Interviewer: The target is ribonuclease HI from Planococcaceae: MIEVFVDAATAGSPKVSAVGVFIRGEGHSIKHKEFVGEMDNHVAEFTALIKGLEIAAELTSEMVSIKSDSKVVVDAFEKEFIKNTLYKPLLEEAMKISRTFTYCFIKWIPDSQNRAAHELAGTALRANRKE

The starting nanobody, numbered sequentially along its chain, is: QVQLVESGGGSVQAGGSLRLSCVASGDTFNILFMGWFRQAPGKEREGVAALFTEDGKTYYADSVKGRFTVSLDNAKNTVYLQMNSLKPEDTALYYCAAFRLNRDRRLSSPSYLYWGQGTQVTVSA

Co-folded model of the target and the binder:
């Protein structure tokens, strides 16, 4: 089983975001961070999910466990539904990738348990906000 | 960089039709979806319609289903919103949006949500 930790960091006016992904299991330990430009925190959280699923799909087709501290993302993924028309296409892309695995689970975790992904997102955000 | 320019707004009476256009220019590769949002005075911006670029799947807010149609002309990099059976409640500033997902690391542009400046639609009773 591969564990996929995802998080986003958002700051500024206008809002800019970065994403962090930490993947472990089956002999893997992968850290990914990426500045993703201007977007609000919810779009960024869905972007982090998509990036995490993309990386996991390169590593396995079997079992993936996603960890997120975003209730919006976790609820939408579990229900396979979100009302907001901006987030629907993002959710659909995440669901499309998730269906390539034999099993794909998501679990909400508190931010104190998501520090690796949080630090990755924060580092990428700070690097792009400073010169 | 993607620039979005909306056009086609205006004033119509209830029951009328309008067609909005949004021309995308710049680095339009890797756009995951394009869509339309609207904001009425005193209300939050809400999603109206969206279209996946890969397979053409469309999504609509319940309030516009059956009346509005989103479509894409790839040759012109233009997304359309055909608005029929317009109601006074459809009065709003309509925005085009495009979500770019950078899957190719050779491209320098980030994943990004782009917005147009908006076009006004006014529907009188």
């Amino acid at each position: 089983m591969i564990e996929v930790f995802v998080d986003a960091a958002t700051a500024g006016s206008p809002k800019v975001s970065a994403v962090g992904v930490f993947i472990r299991g089956e002999g893997h330990s992968i850290k990914h961070k990426e500045f993703v430009g201007e977007m609000d925190n919810h779009v960024a959280e869905f972007t982090a999910l998509i990036k995490g699923l993309e990386i996991a799909a390169e590593l396995t087709s079997e079992m993936v466990s996603i960890k997120s501290d975003s209730k919006v993302v976790v609820d939408a993924f579990e229900k396979e539904f979100i009302k907001n028309t901006l987030y629907k296409p993002l959710l659909e892309e995440a669901m499309k990738i998730s269906r390539t695995f034999t099993y794909c689970f998501i679990k909400w975790i508190p931010d104190s348990q998501n520090r690796a992904a949080h630090e990755l997102a924060g580092t990428a955000l700070r690097a792009n906000r400073k010169e | 960089q993607v620039q979005l320019v909306e056009s086609g707004g205006g004033s119509v009476q209830a029951g009328g039709s309008l067609r909005l256009s949004c021309v995308a220019s710049g680095d339009t590769f890797n756009i995951l979806f394009m869509g339309w949002f609207r904001q009425a005075p005193g209300k939050e911006r809400e999603g109206v319609a969206a279209l996946f670029t890969e397979d053409g799947k469309t999504y609509y807010a319940d309030s516009v289903k059956g009346r509005f149609t989103v479509s894409l002309d790839n040759a012109k990099n233009t997304v359309y919103l055909q608005m029929n059976s317009l109601k006074p409640e459809d009065t709003a500033l309509y925005y085009c949006a495009a979500f770019r997902l950078n899957r190719d690391r050779r491209l320098s542009s980030p994943s990004y949500l782009y917005w147009g400046q908006g076009t006004q639609v006014t529907v009188s009773a």

Designer: Every structure and binding outcome here is computed rather than measured.

Interviewer: How does L32Y+F33S+E54N affect the binder's recognition of the target?

Designer: Predicted recognition suffers badly. In the starting design, CDR1 residue L32 rests against target E93, and F33 covers target L86, P89 and L90. The binder's E54, in CDR2, forms a salt bridge with target K96 but lies near the like-charged E93. The variant has no reliable pose. Stripping an aromatic ring from a hydrophobic patch is a plausible cause, though the substitutions aren't tested separately.

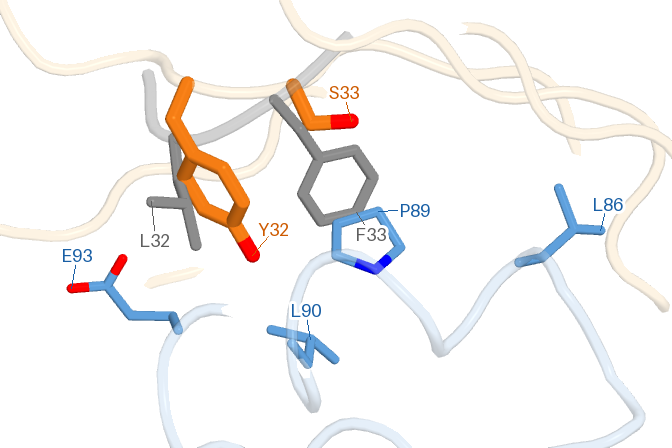
L32Y and F33S near target L86, P89, L90 and E93, with old side chains gray, new ones orange and target residues blue. In every panel, a dashed line is a polar contact in that particular model; the text follows the consensus of the predictions, so the two can differ.

Interviewer: Would you call A50F+F52G+Y59F affinity-enhancing, affinity-reducing or neutral?

Designer: Strongly affinity-reducing, by prediction. These CDR2 residues surround target P89: A50 grazes it and T85, F52 lies against it and E92, and Y59 against it and K88. The variant cannot be placed with confidence. Glycine removes a packing surface, and phenylalanine may not fit where alanine sits.

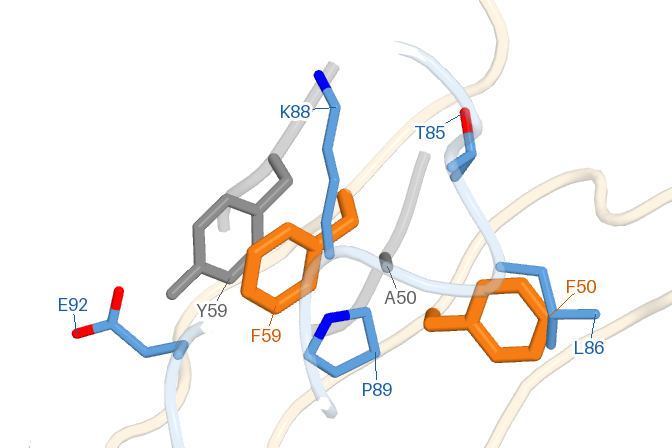
Y59F and A50F beside target T85, K88 and P89.

Interviewer: With R103K, would the binder hold the target more firmly?

Designer: No, less firmly in the model. R103, in CDR3, forms salt bridges with both target E54 and E93. Lysine keeps the E93 bridge, merely packs against E54, and comes near the positive target K96. New contacts elsewhere, including binder R45 pairing with target E38, don't compensate. Arginine's broad guanidinium group seems better suited to spanning two carboxylates.

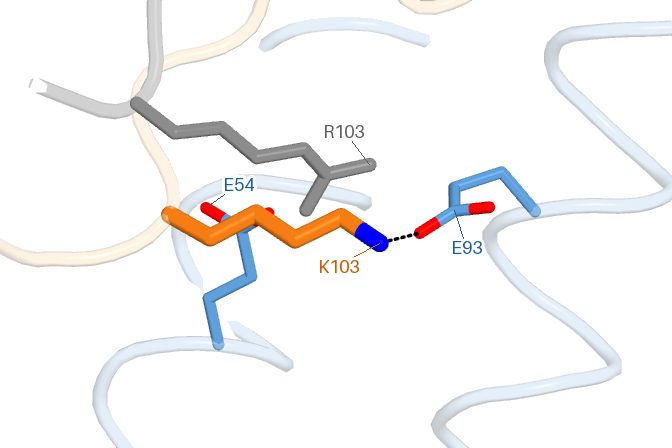
R103K with target E54 and E93.

Interviewer: Does A50G+F52I+Y59N+S111R damage the interface?

Designer: Yes, predicted binding suffers. Both CDR2 rings around target P89 disappear, and a long arginine replaces CDR3's S111, which lightly touches target E34, V36 and K51. No dependable pose emerges, so lost packing and crowding are only possible explanations.

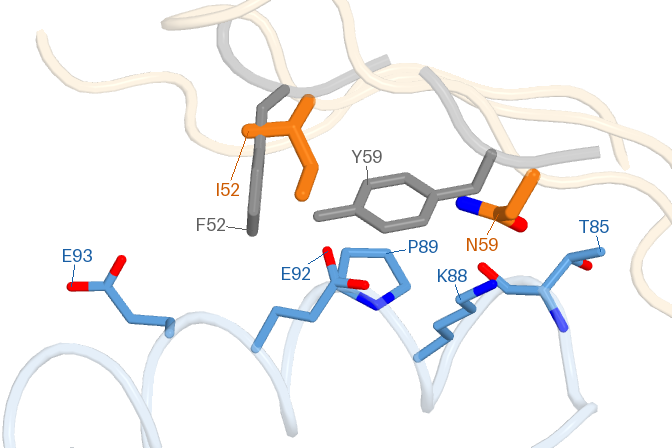
Y59N and F52I near target K88, P89, E92 and E93.

Interviewer: What happens to affinity with F29S+F52Y+S111T?

Designer: Predicted affinity rises, and this becomes the running best. Y52 keeps the packing on target P89 and E92 and adds a hydrogen bond to E93. T111 hydrogen-bonds to target E34 and K51, with a backbone bond to E34 too, where serine only brushed them. Position 29 in CDR1 makes no steady contact either way. The added bonds could explain the gain, but no single substitution can claim it.

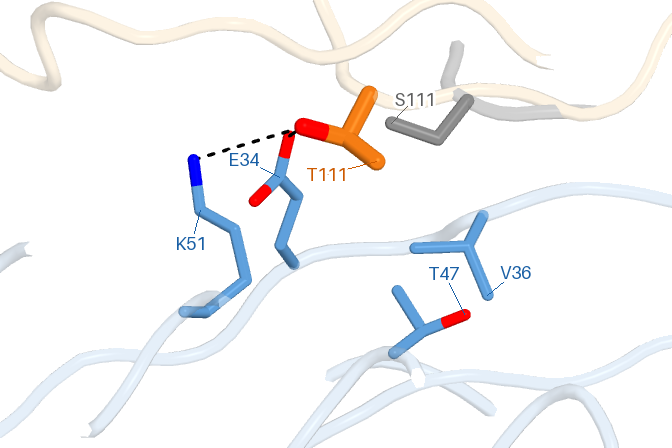
S111T among target E34, V36, T47 and K51.

Interviewer: Does binding get better or worse with S109R?

Designer: Most likely neither, according to the prediction. Neither serine nor arginine at this CDR3 position makes a lasting target contact, so the added charge apparently finds no partner. S109 stays.

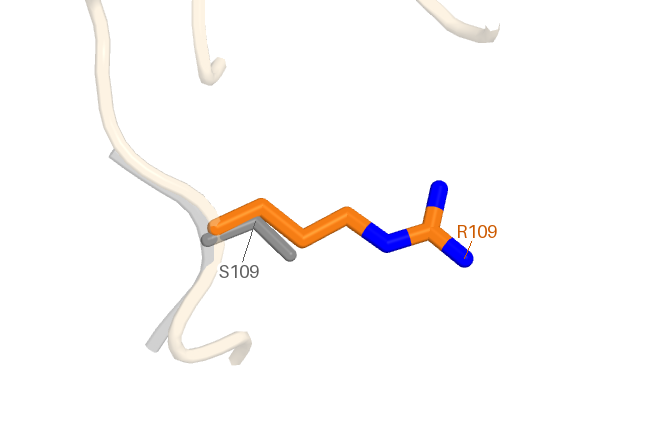
S109R, with no target residue close enough to draw.

Interviewer: What does L32Y+F99H+N102W+R103Y do to recognition?

Designer: Modelled recognition suffers greatly. In the running best, L32 touches target E93. In CDR3, F99 packs against target T47 and L90, N102 makes a backbone hydrogen bond to K51, and R103 bridges its two glutamates. The variant finds no convincing pose. Tyrosine cannot supply arginine's charge, and histidine is more polar than phenylalanine; either might contribute, as might the added bulk.

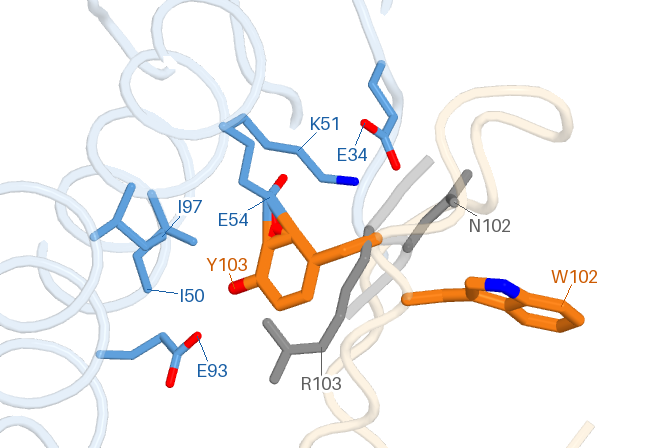
R103Y and N102W near target I50, K51, E54 and E93.

Interviewer: How would you categorise A50S+R103W+R105E?

Designer: As sharply affinity-reducing in the prediction, again without a trustworthy pose. Binder R105 normally lies along target I55 and forms a salt bridge with E58. The variant reverses that charge, removes the charge at 103, and makes position 50 polar near target P89. I suspect that losing both arginines opposite an acidic surface matters most.

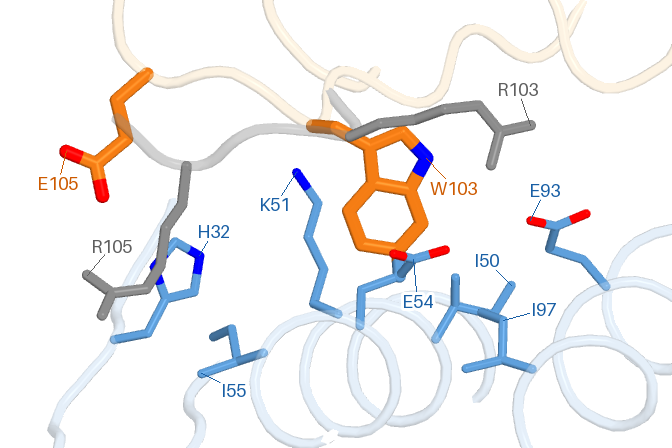
R103W and R105E near target E54, I55 and E93.

Interviewer: Would Y52L+E54S+T111S give a firmer hold?

Designer: No, the predicted hold is about as firm as before. L52 still packs against target P89 and E92 but lacks the hydrogen bond to E93. S111 keeps the bonds to target E34 and drops the one to K51. Binder S54 gives up the salt bridge to target K96, but also the repulsion from E93, and binder D55 takes over the K96 pairing. Those changes may offset each other. The running best stays.

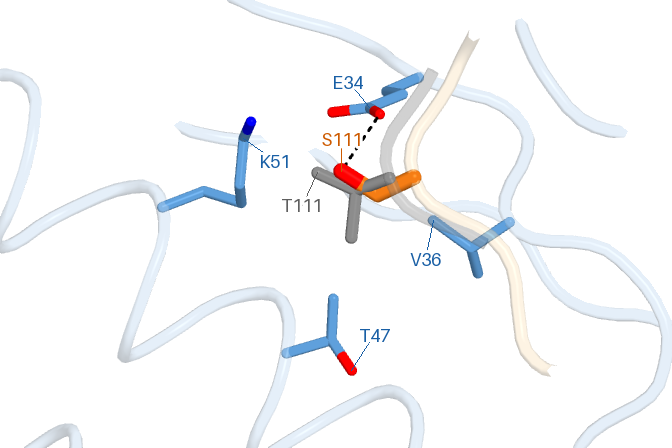
T111S beside target E34, V36 and K51.

Interviewer: Does Y52L+E54K+T111S+Y112S harm the interface?

Designer: No, predicted binding holds, though nothing is carried forward. L52 and S111 behave as in the previous trial, and binder K54 has no steady partner. In CDR3, Y112 lies along target F35, V36 and G37; serine trades that packing for a hydrogen bond to the V36 backbone. Neither the acid at 54 nor the ring at 112 appears essential.

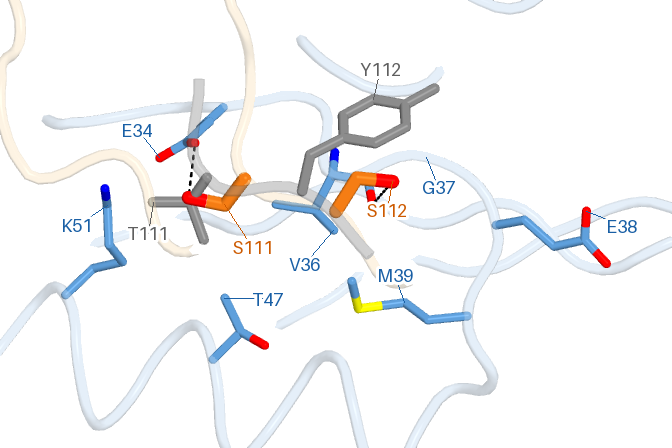
T111S and Y112S along target E34, V36, G37 and K51.

Interviewer: What happens to affinity when L107S is introduced?

Designer: Computed affinity rises, making this the running best. The contacts don't explain it: neither residue at this CDR3 position steadily touches the target, and some contacts elsewhere vanish, including the salt bridge between binder R45 and target E38. An effect on loop shape is conceivable.

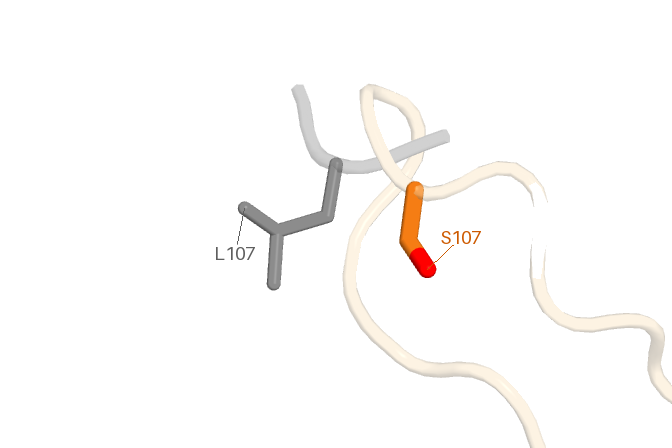
L107S, with no target residue near enough to show.

Interviewer: Is binding better or worse with F33M+K57H+L113F?

Designer: Much worse, the model suggests. M33 keeps target P89 but loses L86 and L90. In CDR2, H57 loses the salt bridge that K57 makes with target E92. In CDR3, F113 packs against target M39, V43 and L86, more extensively than leucine does, yet that doesn't rescue the combination. This points toward the F33 ring, the K57 charge or both being valuable.

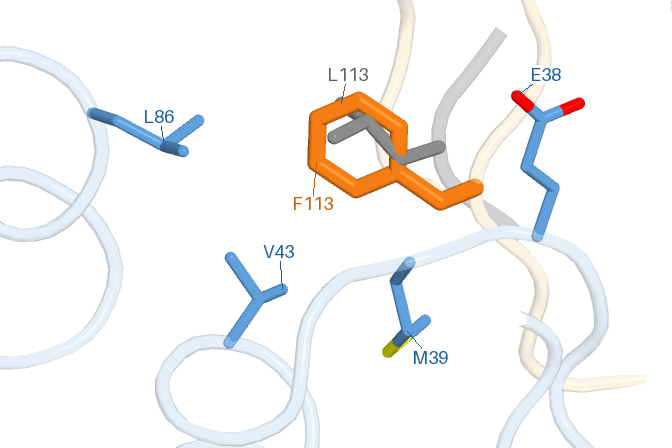
L113F against target M39, V43 and L86.

Interviewer: How does N30G affect recognition?

Designer: Predicted recognition suffers. This CDR1 position has no steady target contact before or after. Elsewhere, binder Y52 loses its packing on target E92 while other packing appears, so the contacts give no clear explanation. Glycine may loosen the loop that presents L32 and F33.

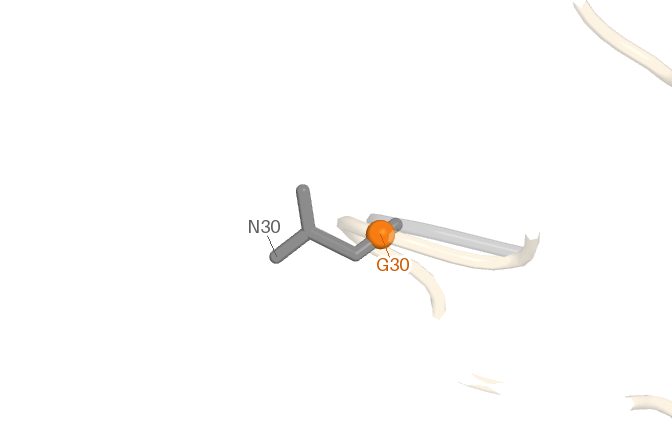
N30G, with no target residue within drawing range.

Interviewer: Is Y59S+F99N+L113R affinity-enhancing, affinity-reducing or neutral?

Designer: Heavily affinity-reducing, as modelled, and the pose is uncertain. Y59 ordinarily covers target K88 and P89, F99 meets T47 and L90, and L113 skims E38, M39 and L86. Putting small polar or charged side chains at all three positions probably leaves the hydrophobic surface poorly covered.

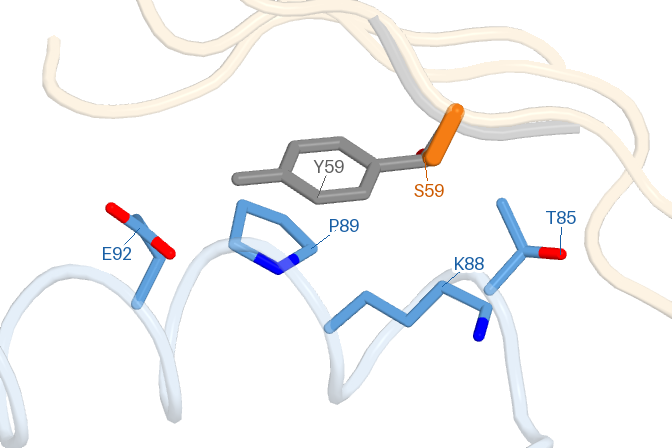
Y59S near target K88 and P89, with the variant laid onto the earlier design's pose.

Interviewer: Would the binder grip more firmly with R103S?

Designer: No, less firmly, by prediction. Serine makes a hydrogen bond to target E54, but the salt bridges to E54 and E93 are both gone. Together with the lysine result, this suggests that the site rewards a positive group able to engage both acids at once.

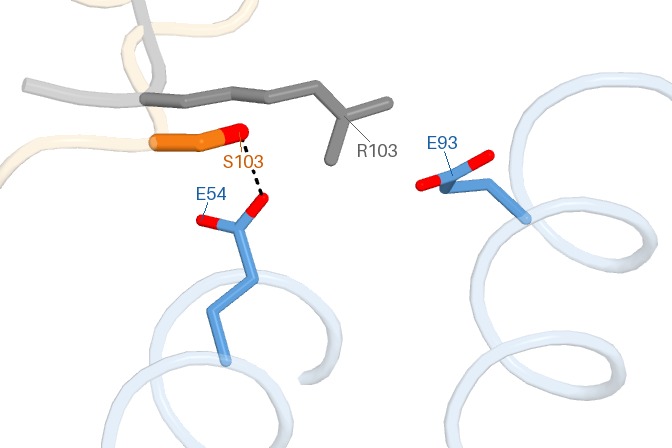
R103S with target E54 and E93.

Interviewer: Does R105Y damage the interface?

Designer: No, binding is expected to hold. Arginine packs against target H32 and I55 and pairs with E58, whereas tyrosine packs against I55 and E58 without a salt bridge. Binder T111 also loses a hydrogen bond to target E34, amid other shifts. Packing seems able to stand in for charge at 105, but with no gain, R105 stays.

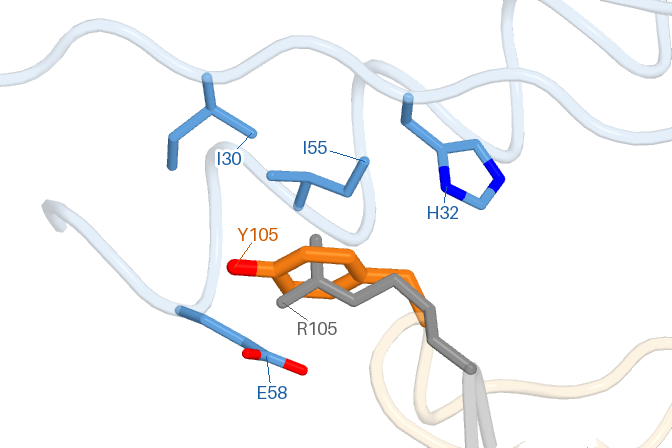
R105Y near target H32, I55 and E58.

Interviewer: What happens to affinity with Y52L+E54G+F99Y+Y112K?

Designer: Predicted affinity rises, and all four substitutions are kept. Y99 preserves the packing on target T47 and L90 and adds a hydrogen bond to T47. L52 packs on target P89 and E92, giving up the bond to E93. Binder G54 sheds both the attraction to target K96 and the repulsion from E93. K112 only grazes target V36, G37 and M39. Earlier changes at 52, 54 and 112 come in neutral combinations, which makes Y99 an appealing explanation, but it is never tested alone.

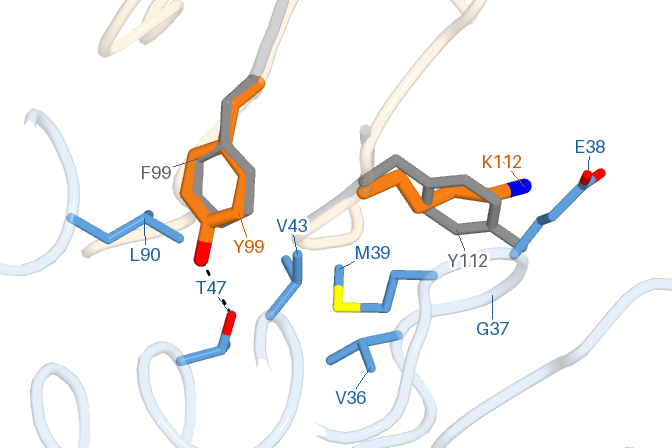
F99Y and Y112K near target V36, G37, M39, T47 and L90.

Interviewer: Which design is best overall?

Designer: That last one, which is predicted to bind far better than the start and has a confidently modelled interface. It carries F29S+F52L+E54G+F99Y+L107S+S111T+Y112K, and its sequence is: QVQLVESGGGSVQAGGSLRLSCVASGDTSNILFMGWFRQAPGKEREGVAALLTGDGKTYYADSVKGRFTVSLDNAKNTVYLQMNSLKPEDTALYYCAAYRLNRDRRSSSPTKLYWGQGTQVTVSA

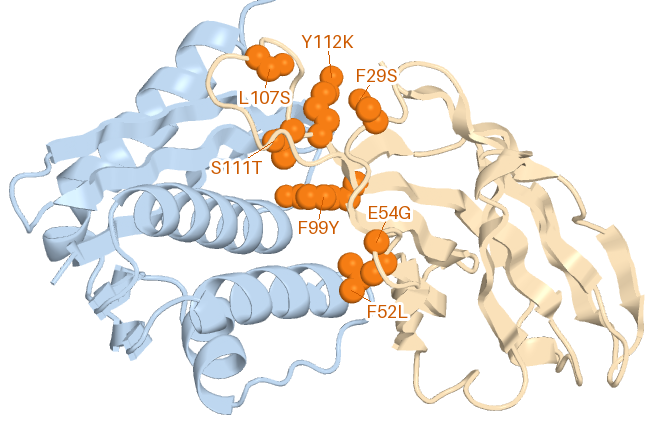
The whole final complex, with the target pale blue, the binder pale orange and side chains that differ from the start as orange spheres.

Interviewer: What does this target want from a binder?

Designer: The predictions favor hydrophobic cover over the target's L86, P89 and L90, supplied by binder F33, framework F37, Y59 and position 52, where leucine or an aromatic ring can serve. At 99 they favor an aromatic ring against target T47 and L90, with tyrosine also offering a hydrogen bond. Binder L101 and L113 extend the packing to target I50 and M39.

Around that, they favor partners for the target's acids. The clearest case is arginine at 103, spanning target E54 and E93. Binder K57 pairs with target E92, and R105 with E58, although tyrosine does about as well at 105. Threonine at 111 suits target E34 and K51, while binder positions 54 and 112 appear tolerant.

The predictions argue against replacing R103, even with lysine, and against combinations that strip the rings at 33, 59 or 99 or put an acid at 105. Loop residues without target contacts also need care: the models favor serine over leucine at 107 and disfavor glycine at 30.